# Editing a Minibinder Against a Methyltransferase

Target, a SAM-dependent methyltransferase from Pseudomonas (possibly one domain of it): MLELGCGDVRNLTALARKGYSLSGVDMVDSTVHSRQLNPWLKDMNFQQANILNYTPAPEGYDVLVCSEVLHFFTQDELQQVMPKIIGAVKPGGYIVLDLLSDLTRFFQETGESFVWDKEAGLSIQDSEGFFDRWLSGFDIVDFSHFFDKKSWPLTDSANLPIEPYTWQGTYVSVCAKKRK

Starting design, a 74-residue minibinder: MRRFFFDFDDDDDDDDDDFPFSLRRRLIIALINAKINGVDAEEVLREFLAEYPDELNDEEIEELIDLYRSVFGD

In silico complex, binder last:
Amino acid sequence: MLELGCGDVRNLTALARKGYSLSGVDMVDSTVHSRQLNPWLKDMNFQQANILNYTPAPEGYDVLVCSEVLHFFTQDELQQVMPKIIGAVKPGGYIVLDLLSDLTRFFQETGESFVWDKEAGLSIQDSEGFFDRWLSGFDIVDFSHFFDKKSWPLTDSANLPIEPYTWQGTYVSVCAKKRK
Amino acid sequence: MRRFFFDFDDDDDDDDDDFPFSLRRRLIIALINAKINGVDAEEVLREFLAEYPDELNDEEIEELIDLYRSVFGD
Repeated sequence: MLELGCGDVRNLTALARKGYSLSGVDMVDSTVHSRQLNPWLKDMNFQQANILNYTPAPEGYDVLVCSEVLHFFTQDELQQVMPKIIGAVKPGGYIVLDLLSDLTRFFQETGESFVWDKEAGLSIQDSEGFFDRWLSGFDIVDFSHFFDKKSWPLTDSANLPIEPYTWQGTYVSVCAKKRK
Repeated sequence: MRRFFFDFDDDDDDDDDDFPFSLRRRLIIALINAKINGVDAEEVLREFLAEYPDELNDEEIEELIDLYRSVFGD
């Protein structure tokens, strides 16, 4: 299994005791603490890379996960990334993706909305159409929507360089099986 | 780039508000890996539900069972 944008490896940690081959990629290495707490993660393959410049092995993986990541790319960047992502899944393999859609950010103090430069900016309907186009070679196993709202930071942020904000949006989430 | 924001607000016990999404995602990943590796998926479901006995209401349990059926065609 490969996870793109693995973060602190919470998804991979759930699998660690099953003896699966686990690989994770992230721009930031947040794996150190999780590896210290979970000895089954010591053998995982971690690579620090920007997903835009990372090319996973073609047909290299039975399972590929890219969750909570794709909405941070522009639509042009998504066109660049998606062929590599779908190409890395073996025939008969599975992909798990989501797009945080209808994404809105606003400052906590003022309530003023703002845009984060160089994001996808997709509606729910756009994200559904996006998956219909890119996953046309796959059979849909699960397709769901989840509204989420979070405040950043969750605790005292006096040390952070940005003004506290809230975001909300809907994850358009898909699991699909690549046809043989 | 926005890379250090991804995991920062997941360091706390705030995942309760994300319960259906994060648990649904973890279960589907566990089930598809079990299916590919020939591991008993019914056992994976039982172990998963046993890990969260106090965090799941009956509706949430039923949603996770429906997800299992979707993956395995039951």

Every structure and every gain or loss in binding described here is computed; none has been measured.

1. The first variant carries four edits to the starting design: F5→N in the N-terminal loop, N37→Q at the end of helix 1, E47→K in helix 2 and L67→R in helix 3. In the starting design, F5 packs against the target's W116, N37 against its Y20 and L67 against its D142, while E47 forms a salt bridge with its K18. The variant underperforms the starting design in silico by a wide margin, so the starting design remains the running best. The model finds no trustworthy placement for the variant, leaving no new contacts to read. One likely contributor is E47→K, which would set a positive charge near the positive K18.

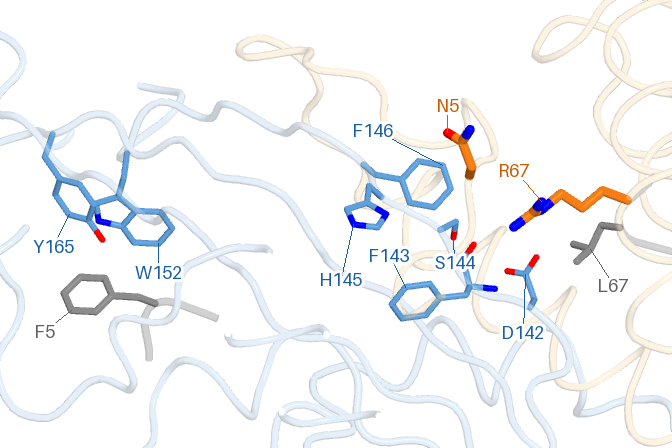
Close-up of F5→N and L67→R, with old side chains gray, new ones orange and target residues, including D142, F146 and W152, blue; the variant is laid onto the earlier design's pose. Each close-up shows one of several predicted models, with close polar atoms joined by dashes; only those that persist from model to model count as bonds in the text.

2. The next variant makes D14→K, N33→F and A34→L in helix 1, and S70→N in helix 3. D14 only grazes the target's K150, and A34 its Y20. N33 packs on that same Y20, and the side chain of S70 hydrogen-bonds to the backbone of the target's V141. In silico, this variant falls far short of the running best, which is still the starting design. Again the predicted position is too uncertain to interpret. Perhaps the larger side chains at 33 and 34 crowd the surface around Y20, though the four edits cannot be separated.

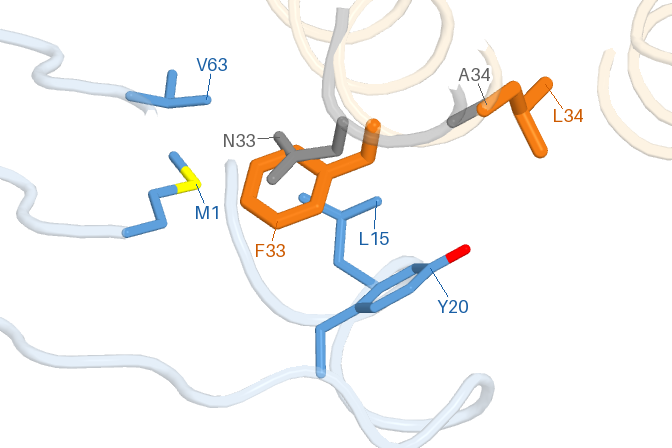
Close-up of N33→F and A34→L, with the target's M1, L15, Y20 and V63.

3. Two helix 1 edits come next, F21→Y and I29→N. F21 lies against the target's D98, F146 and Y171; I29 sits in a largely hydrophobic patch made by the target's M1, N11, L15 and V65. The variant underperforms heavily in silico, and the starting design stays in place. No reliable pose emerges. The probable weak point is I29→N, since a polar amide is a poor match for greasy neighbors, but F21→Y may also contribute.

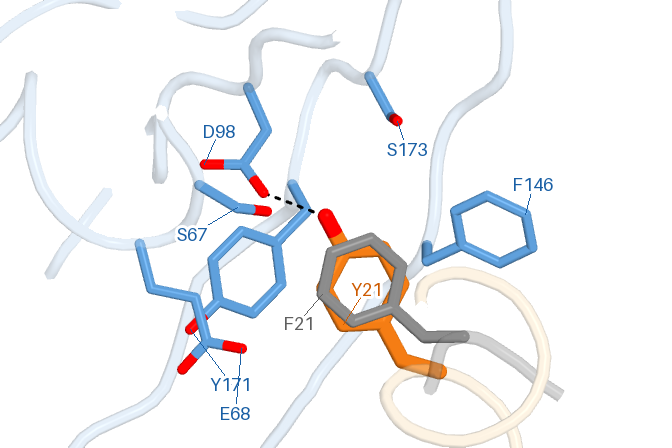
Close-up of F21→Y, with the target's D98, F146 and Y171 among the residues drawn.

4. Position 29 changes again, now I29→R, together with F6→Y in the N-terminal loop. I29 makes the hydrophobic contacts just described, whereas F6 has no lasting contact with the target. Once more the variant underperforms the running best by a wide margin in silico, and neither edit is kept. The model cannot place it with confidence. A charged arginine probably suits the patch around M1, L15 and V65 badly.

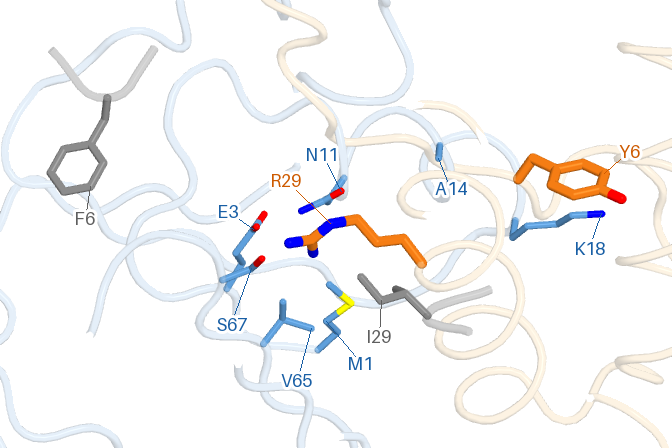
Close-up of I29→R and F6→Y, with the target's M1, N11, L15 and V65 among the residues drawn; the variant is laid onto the earlier design's pose.

5. This variant edits only the N-terminal loop: F5→M and D11→Y. F5 packs on the target's W116, and D11 lightly touches its R10. In silico the variant matches the running best, so the starting design is retained. The binder shifts in the model. M5 now merely brushes the target's V28, and Y11 has no stable partner. Elsewhere, the binder's R3 gains a salt bridge with the target's E77, while V71 in helix 3 loses its packing on V141. These gains and losses may roughly cancel.

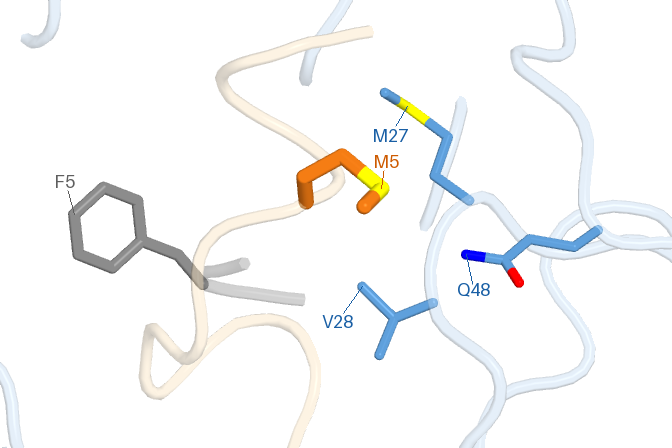
Close-up of F5→M, with the target's M27, V28 and Q48; the old binder is laid onto the new pose.

6. F6→Y returns, this time with R26→Q in helix 1. F6 has no steady contact, and R26 makes only slight contact with the target's R10 and N11. The result is level with the running best in silico, and the starting design carries on. In a shifted pose, Y6 packs on the target's W152, an aromatic pairing, and Q26 keeps the same slight contacts as R26. The binder's D17, however, now lies near the target's D148, and this repulsion may offset the new packing. Since F6→Y is tolerated here, suspicion in variant 4 falls more heavily on I29→R.

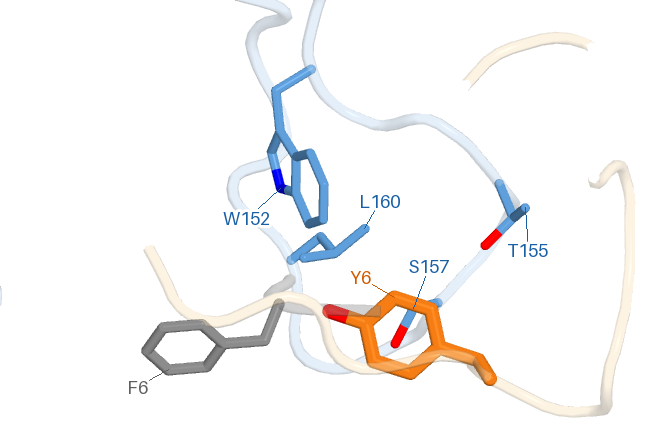
Close-up of F6→Y, with the target's W152, T155, S157 and L160; the old binder is laid onto the new pose.

7. Both edits here are in helix 1: D15→N and I36→A. D15 touches nothing on the target, while I36 packs on its D62 and Y94. The variant performs on a par with the running best in silico, and the starting design remains the reference. A36 keeps D62 but loses Y94, as expected of a smaller side chain. N15 is still without contact. The pose shifts, bringing the binder's N33 onto the target's V63 and its R26 close to the like-charged R10. The new packing by N33 may make up for what alanine gives away.

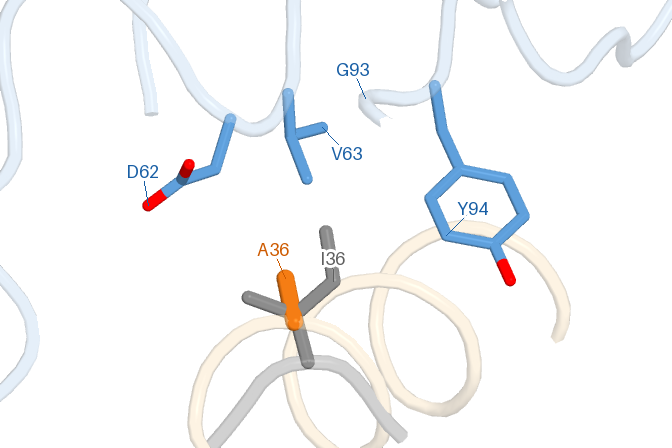
Close-up of I36→A, with the target's D62, V63, G93 and Y94.

8. Two edits near the start of helix 1 follow, D17→R and P20→F. D17 has no steady contact, and P20 packs on the target's F146. This variant plainly outperforms the starting design in silico and becomes the running best, carrying both edits forward. In its shifted pose, R17 packs on F146, while F20 makes no stable contact. F21 gives up its packing on the target's D98. A plausible reason is that arginine's long side chain can lie against the aromatic ring of F146, though P20→F cannot be ruled out as a contributor.

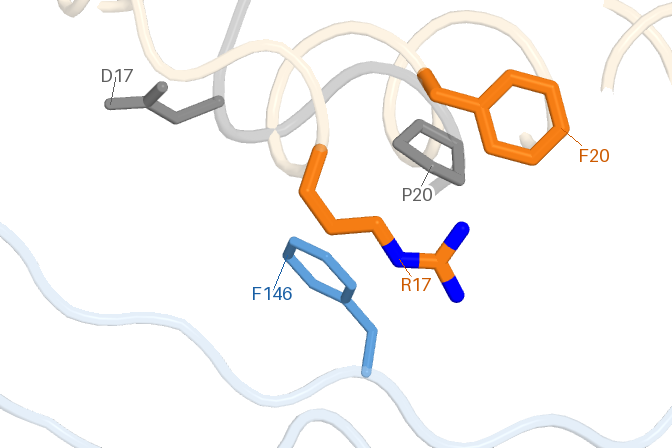
Close-up of D17→R and P20→F, with the target's F146; the old binder is laid onto the new pose.

9. Starting from that new running best, this variant makes D7→Y and D9→W in the loop, and D18→H and I36→Y in helix 1. D7 and D9 touch nothing steadily. D18 packs on the target's F146 and forms a salt bridge with its K150, but also sits near the like-charged D148. I36 packs on the target's D62 and Y94. In silico the variant trails far behind, and variant 8 remains the running best. No dependable pose is available. Tyrosine at 36 may simply be too bulky for the space that isoleucine fills, but three other edits share the loss.

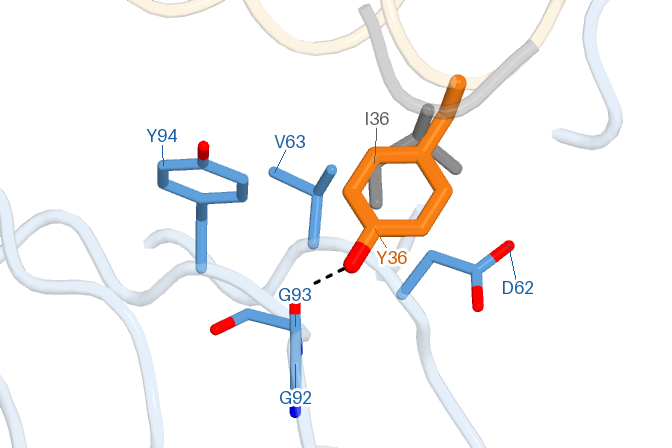
Close-up of I36→Y, with the target's D62, V63 and Y94 among the residues drawn.

10. F8→P in the loop is paired with D74→S at the C-terminal end. F8 barely reaches the target's W152, and D74 reaches nothing. The variant and the running best are indistinguishable in silico, so variant 8 holds its place. Although the pose shifts, neither P8 nor S74 has a steady contact. The likely explanation is that these residues had little interaction to lose.

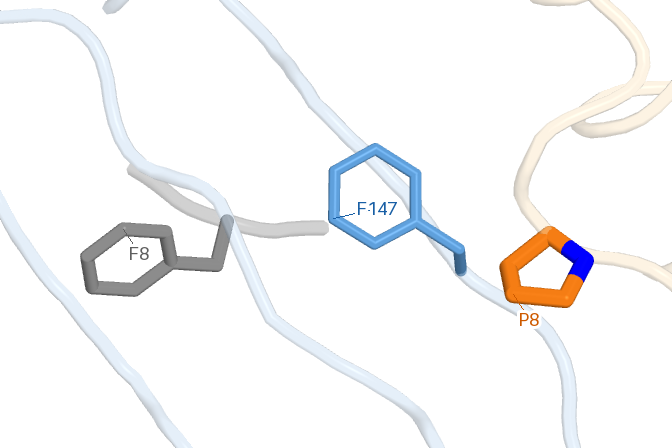
Close-up of F8→P, with the target's F147; the old binder is laid onto the new pose.

11. F8→P appears again, now with D14→L, D18→R and I36→V in helix 1. F8 grazes the target's W152, and D14 has no steady contact. D18 has its mixed surroundings of F146, D148 and K150, and I36 packs on D62 and Y94. The variant plainly outperforms the running best in silico and replaces it, with all four edits carried forward. L14 packs on the target's F146 and K149. R18 packs on F146, D148 and K150, forms a salt bridge with D148 and hydrogen-bonds through its side chain to the backbone of K149, despite lying near the positive K150. V36 keeps D62 and Y94 and adds V63. With the shift in pose, N33 also reaches M1 and V63, and K35 hydrogen-bonds to Y94. Replacing repulsion at D148 with attraction probably helps, but the edits arrive together and their shares are unknown.

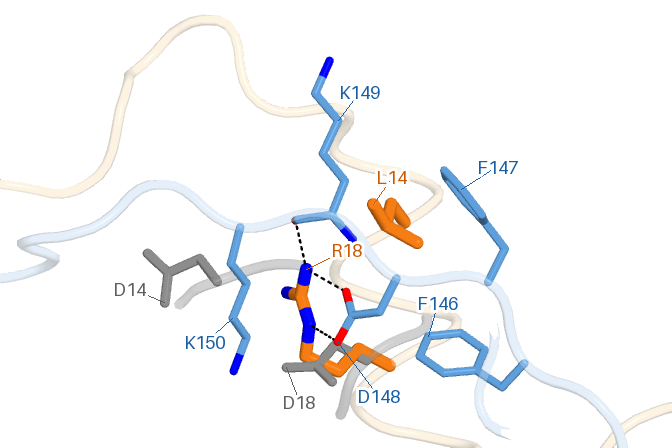
Close-up of D18→R and D14→L, with the target's F146, D148, K149 and K150 among the residues drawn.

12. Two helix 1 positions change next: R24→L and N33→T. R24 forms a salt bridge with the target's D142, and N33 packs on its M1, Y20 and V63. The variant underperforms in silico, a plain loss though not among the heaviest, and variant 11 stays the running best. L24 has no steady contact. T33 packs on L15 and Y20, but no longer on M1 or V63. F21 also loses Y171, and V36 loses V63. Leucine's inability to pair with the negative D142 probably explains part of the loss.

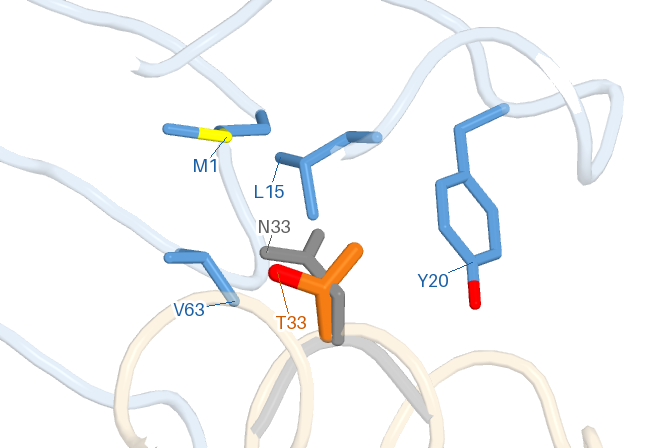
Close-up of N33→T, with the target's M1, L15, Y20 and V63.

13. F4→E in the loop joins I32→V in helix 1. F4 makes no steady contact, while I32 packs on the target's V63, Y94 and C175. In silico this variant equals the running best without surpassing it, and variant 11 is kept. E4 is still free of the target, and V32 holds V63 and Y94 but drops C175. Valine is slightly smaller yet still hydrophobic, which may be why the change costs so little.

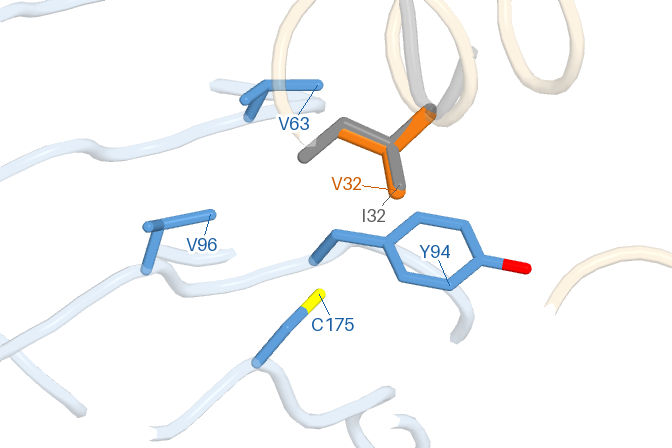
Close-up of I32→V, with the target's V63, Y94, V96 and C175.

14. This variant combines M1→A at the binder's N-terminus with R25→Q, I29→M and N37→M in helix 1. The binder's M1 has no steady contact. R25 hydrogen-bonds to the target's S67 and forms a salt bridge with its E68, I29 packs on M1 and V65, and N37 packs on Y20. The variant matches the running best in silico, leaving variant 11 in place. A1 gains a hydrogen bond from its backbone to the target's D26. Q25 loses both of R25's polar partners and only skims D142, S144 and S173. M29 packs on N11, L15 and V65, and M37 stays on Y20. The pose shifts, with F21 losing Y171 and K35 its hydrogen bond to Y94. Methionine's hydrophobic character probably lets it stand in for isoleucine at 29.

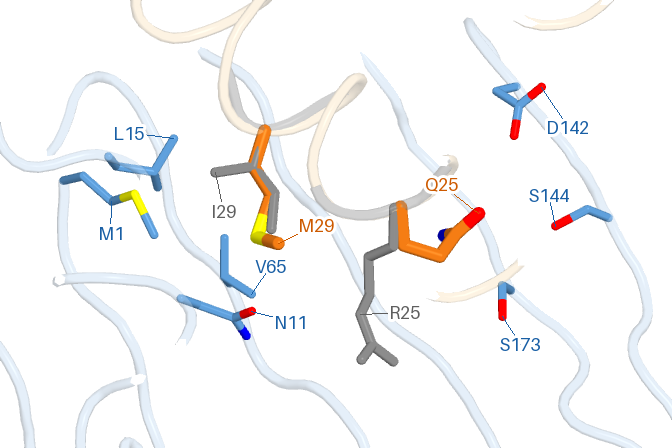
Close-up of I29→M and R25→Q, with the target's N11, L15, V65 and S144 among the residues drawn.

15. The loop edits F4→L and F5→M come together. Neither phenylalanine has a steady contact in the running best; the packing of F5 on W116 seen in the starting design is already gone. The variant is neither better nor worse than the running best in silico, and variant 11 continues. L4 and M5 also lack steady contacts, so there is probably little here for the edits to alter.

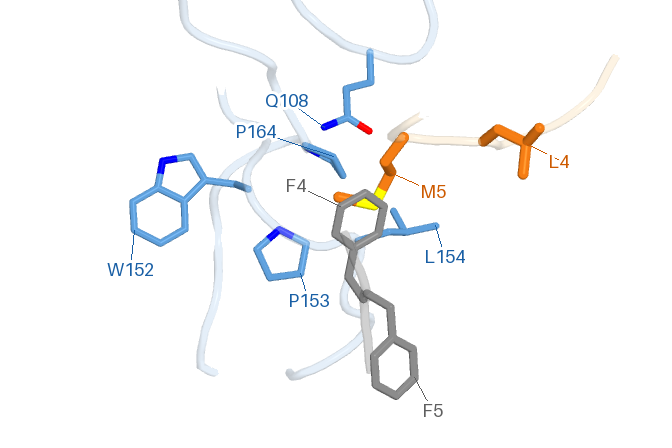
Close-up of F5→M and F4→L, with the target's Q108, W152 and P164 among the residues drawn; the old binder is laid onto the new pose.

16. R2→N in the loop is combined with R18→N, I29→Y and I32→M in helix 1. R2 is without steady contact. R18 has the salt bridge to D148 and the packing described in variant 11, I29 packs on M1 and V65, and I32 on V63, Y94 and C175. The variant underperforms by a wide margin in silico, and variant 11 remains the running best. Y29 and M32 actually touch more target residues than their predecessors, Y29 adding N11 and V96, and M32 adding V96. N18, however, keeps only a hydrogen bond to D148. In the shifted pose, L14 loses F146, F21 loses Y171 and I28 loses D142. Neutral asparagine cannot replace arginine's salt bridge, a likely part of the loss.

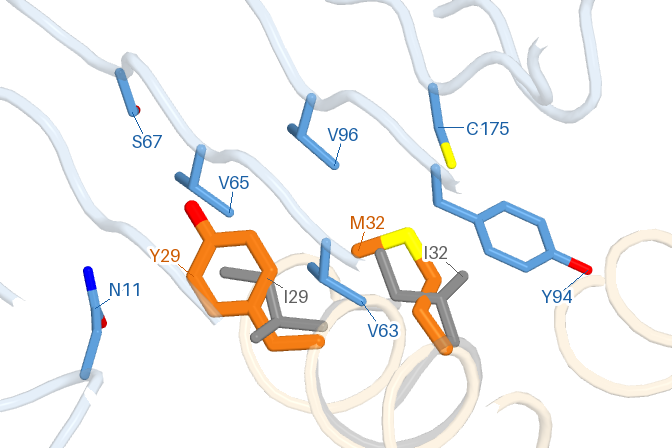
Close-up of I29→Y and I32→M, with the target's N11, V65, Y94 and V96 among the residues drawn.

17. R18→N recurs, accompanied by M1→N at the N-terminus and by R17→L and I32→G in helix 1. The binder's M1 has no steady contact, and R17 touches the target's F146 only lightly. R18 and I32 have the roles given in variant 16. In silico the variant falls well below the running best, and none of its edits is kept. Its placement is too uncertain for contacts to be assigned. Glycine at 32 removes the side chain that packs on V63, Y94 and C175, a probable weakness alongside the lost charge at 18.

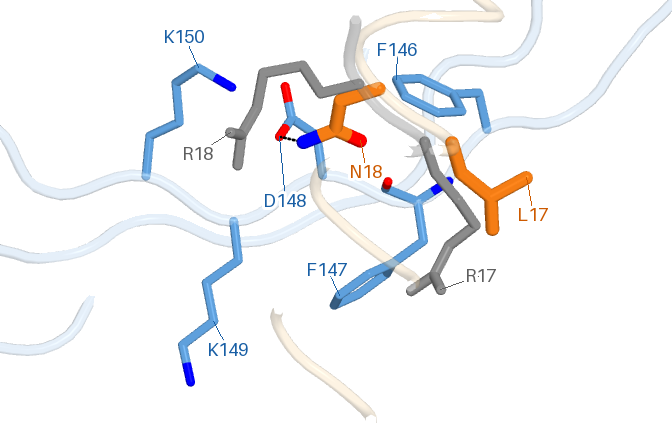
Close-up of R18→N and R17→L, with the target's F146, D148, K149 and K150 among the residues drawn.

The overall best is therefore variant 11, which carries F8→P, D14→L, D17→R, D18→R, P20→F and I36→V and outperforms the starting design in silico by a wide margin.

Final design: MRRFFFDPDDDDDLDDRRFFFSLRRRLIIALINAKVNGVDAEEVLREFLAEYPDELNDEEIEELIDLYRSVFGD

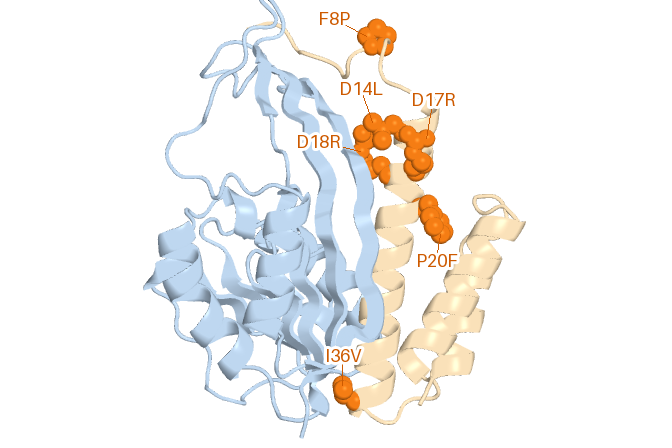
The whole final complex, with the target pale blue, the binder pale orange and the side chains that differ from the starting design shown as orange spheres.

**What this target wants from a binder**

The predictions favor a binder whose first helix carries most of the interface. At its center, positions 29, 32 and 36 call for medium-sized hydrophobic side chains facing the target's M1, V63, V65 and Y94. Methionine at 29, valine at 32 and alanine at 36 are tolerated in mixed variants, and valine at 36 is part of the best design. Asparagine or arginine at 29, glycine at 32 and tyrosine at 29 or 36 appear only in losing variants, so they are best avoided, though none was tested alone.

Near the start of the helix, the predictions favor leucine at 14 and arginine at 17 and 18, beside F146 and D148. Asparagine at 18 accompanies two heavy losses. Arginine at 24 suits D142, and glutamate at 47 suits K18; losing either charge coincides with a loss. Arginine at 25 pairs with E68, yet glutamine there is tolerated in company. Position 33 is best left as asparagine, since phenylalanine and threonine both occur in losing variants.

The N-terminal loop matters less: several substitutions at 4, 5, 6 and 8 leave the prediction unchanged. The broad advice is to match charge along the helix's edges, keep its center hydrophobic without excess bulk, and spend little effort on the loop.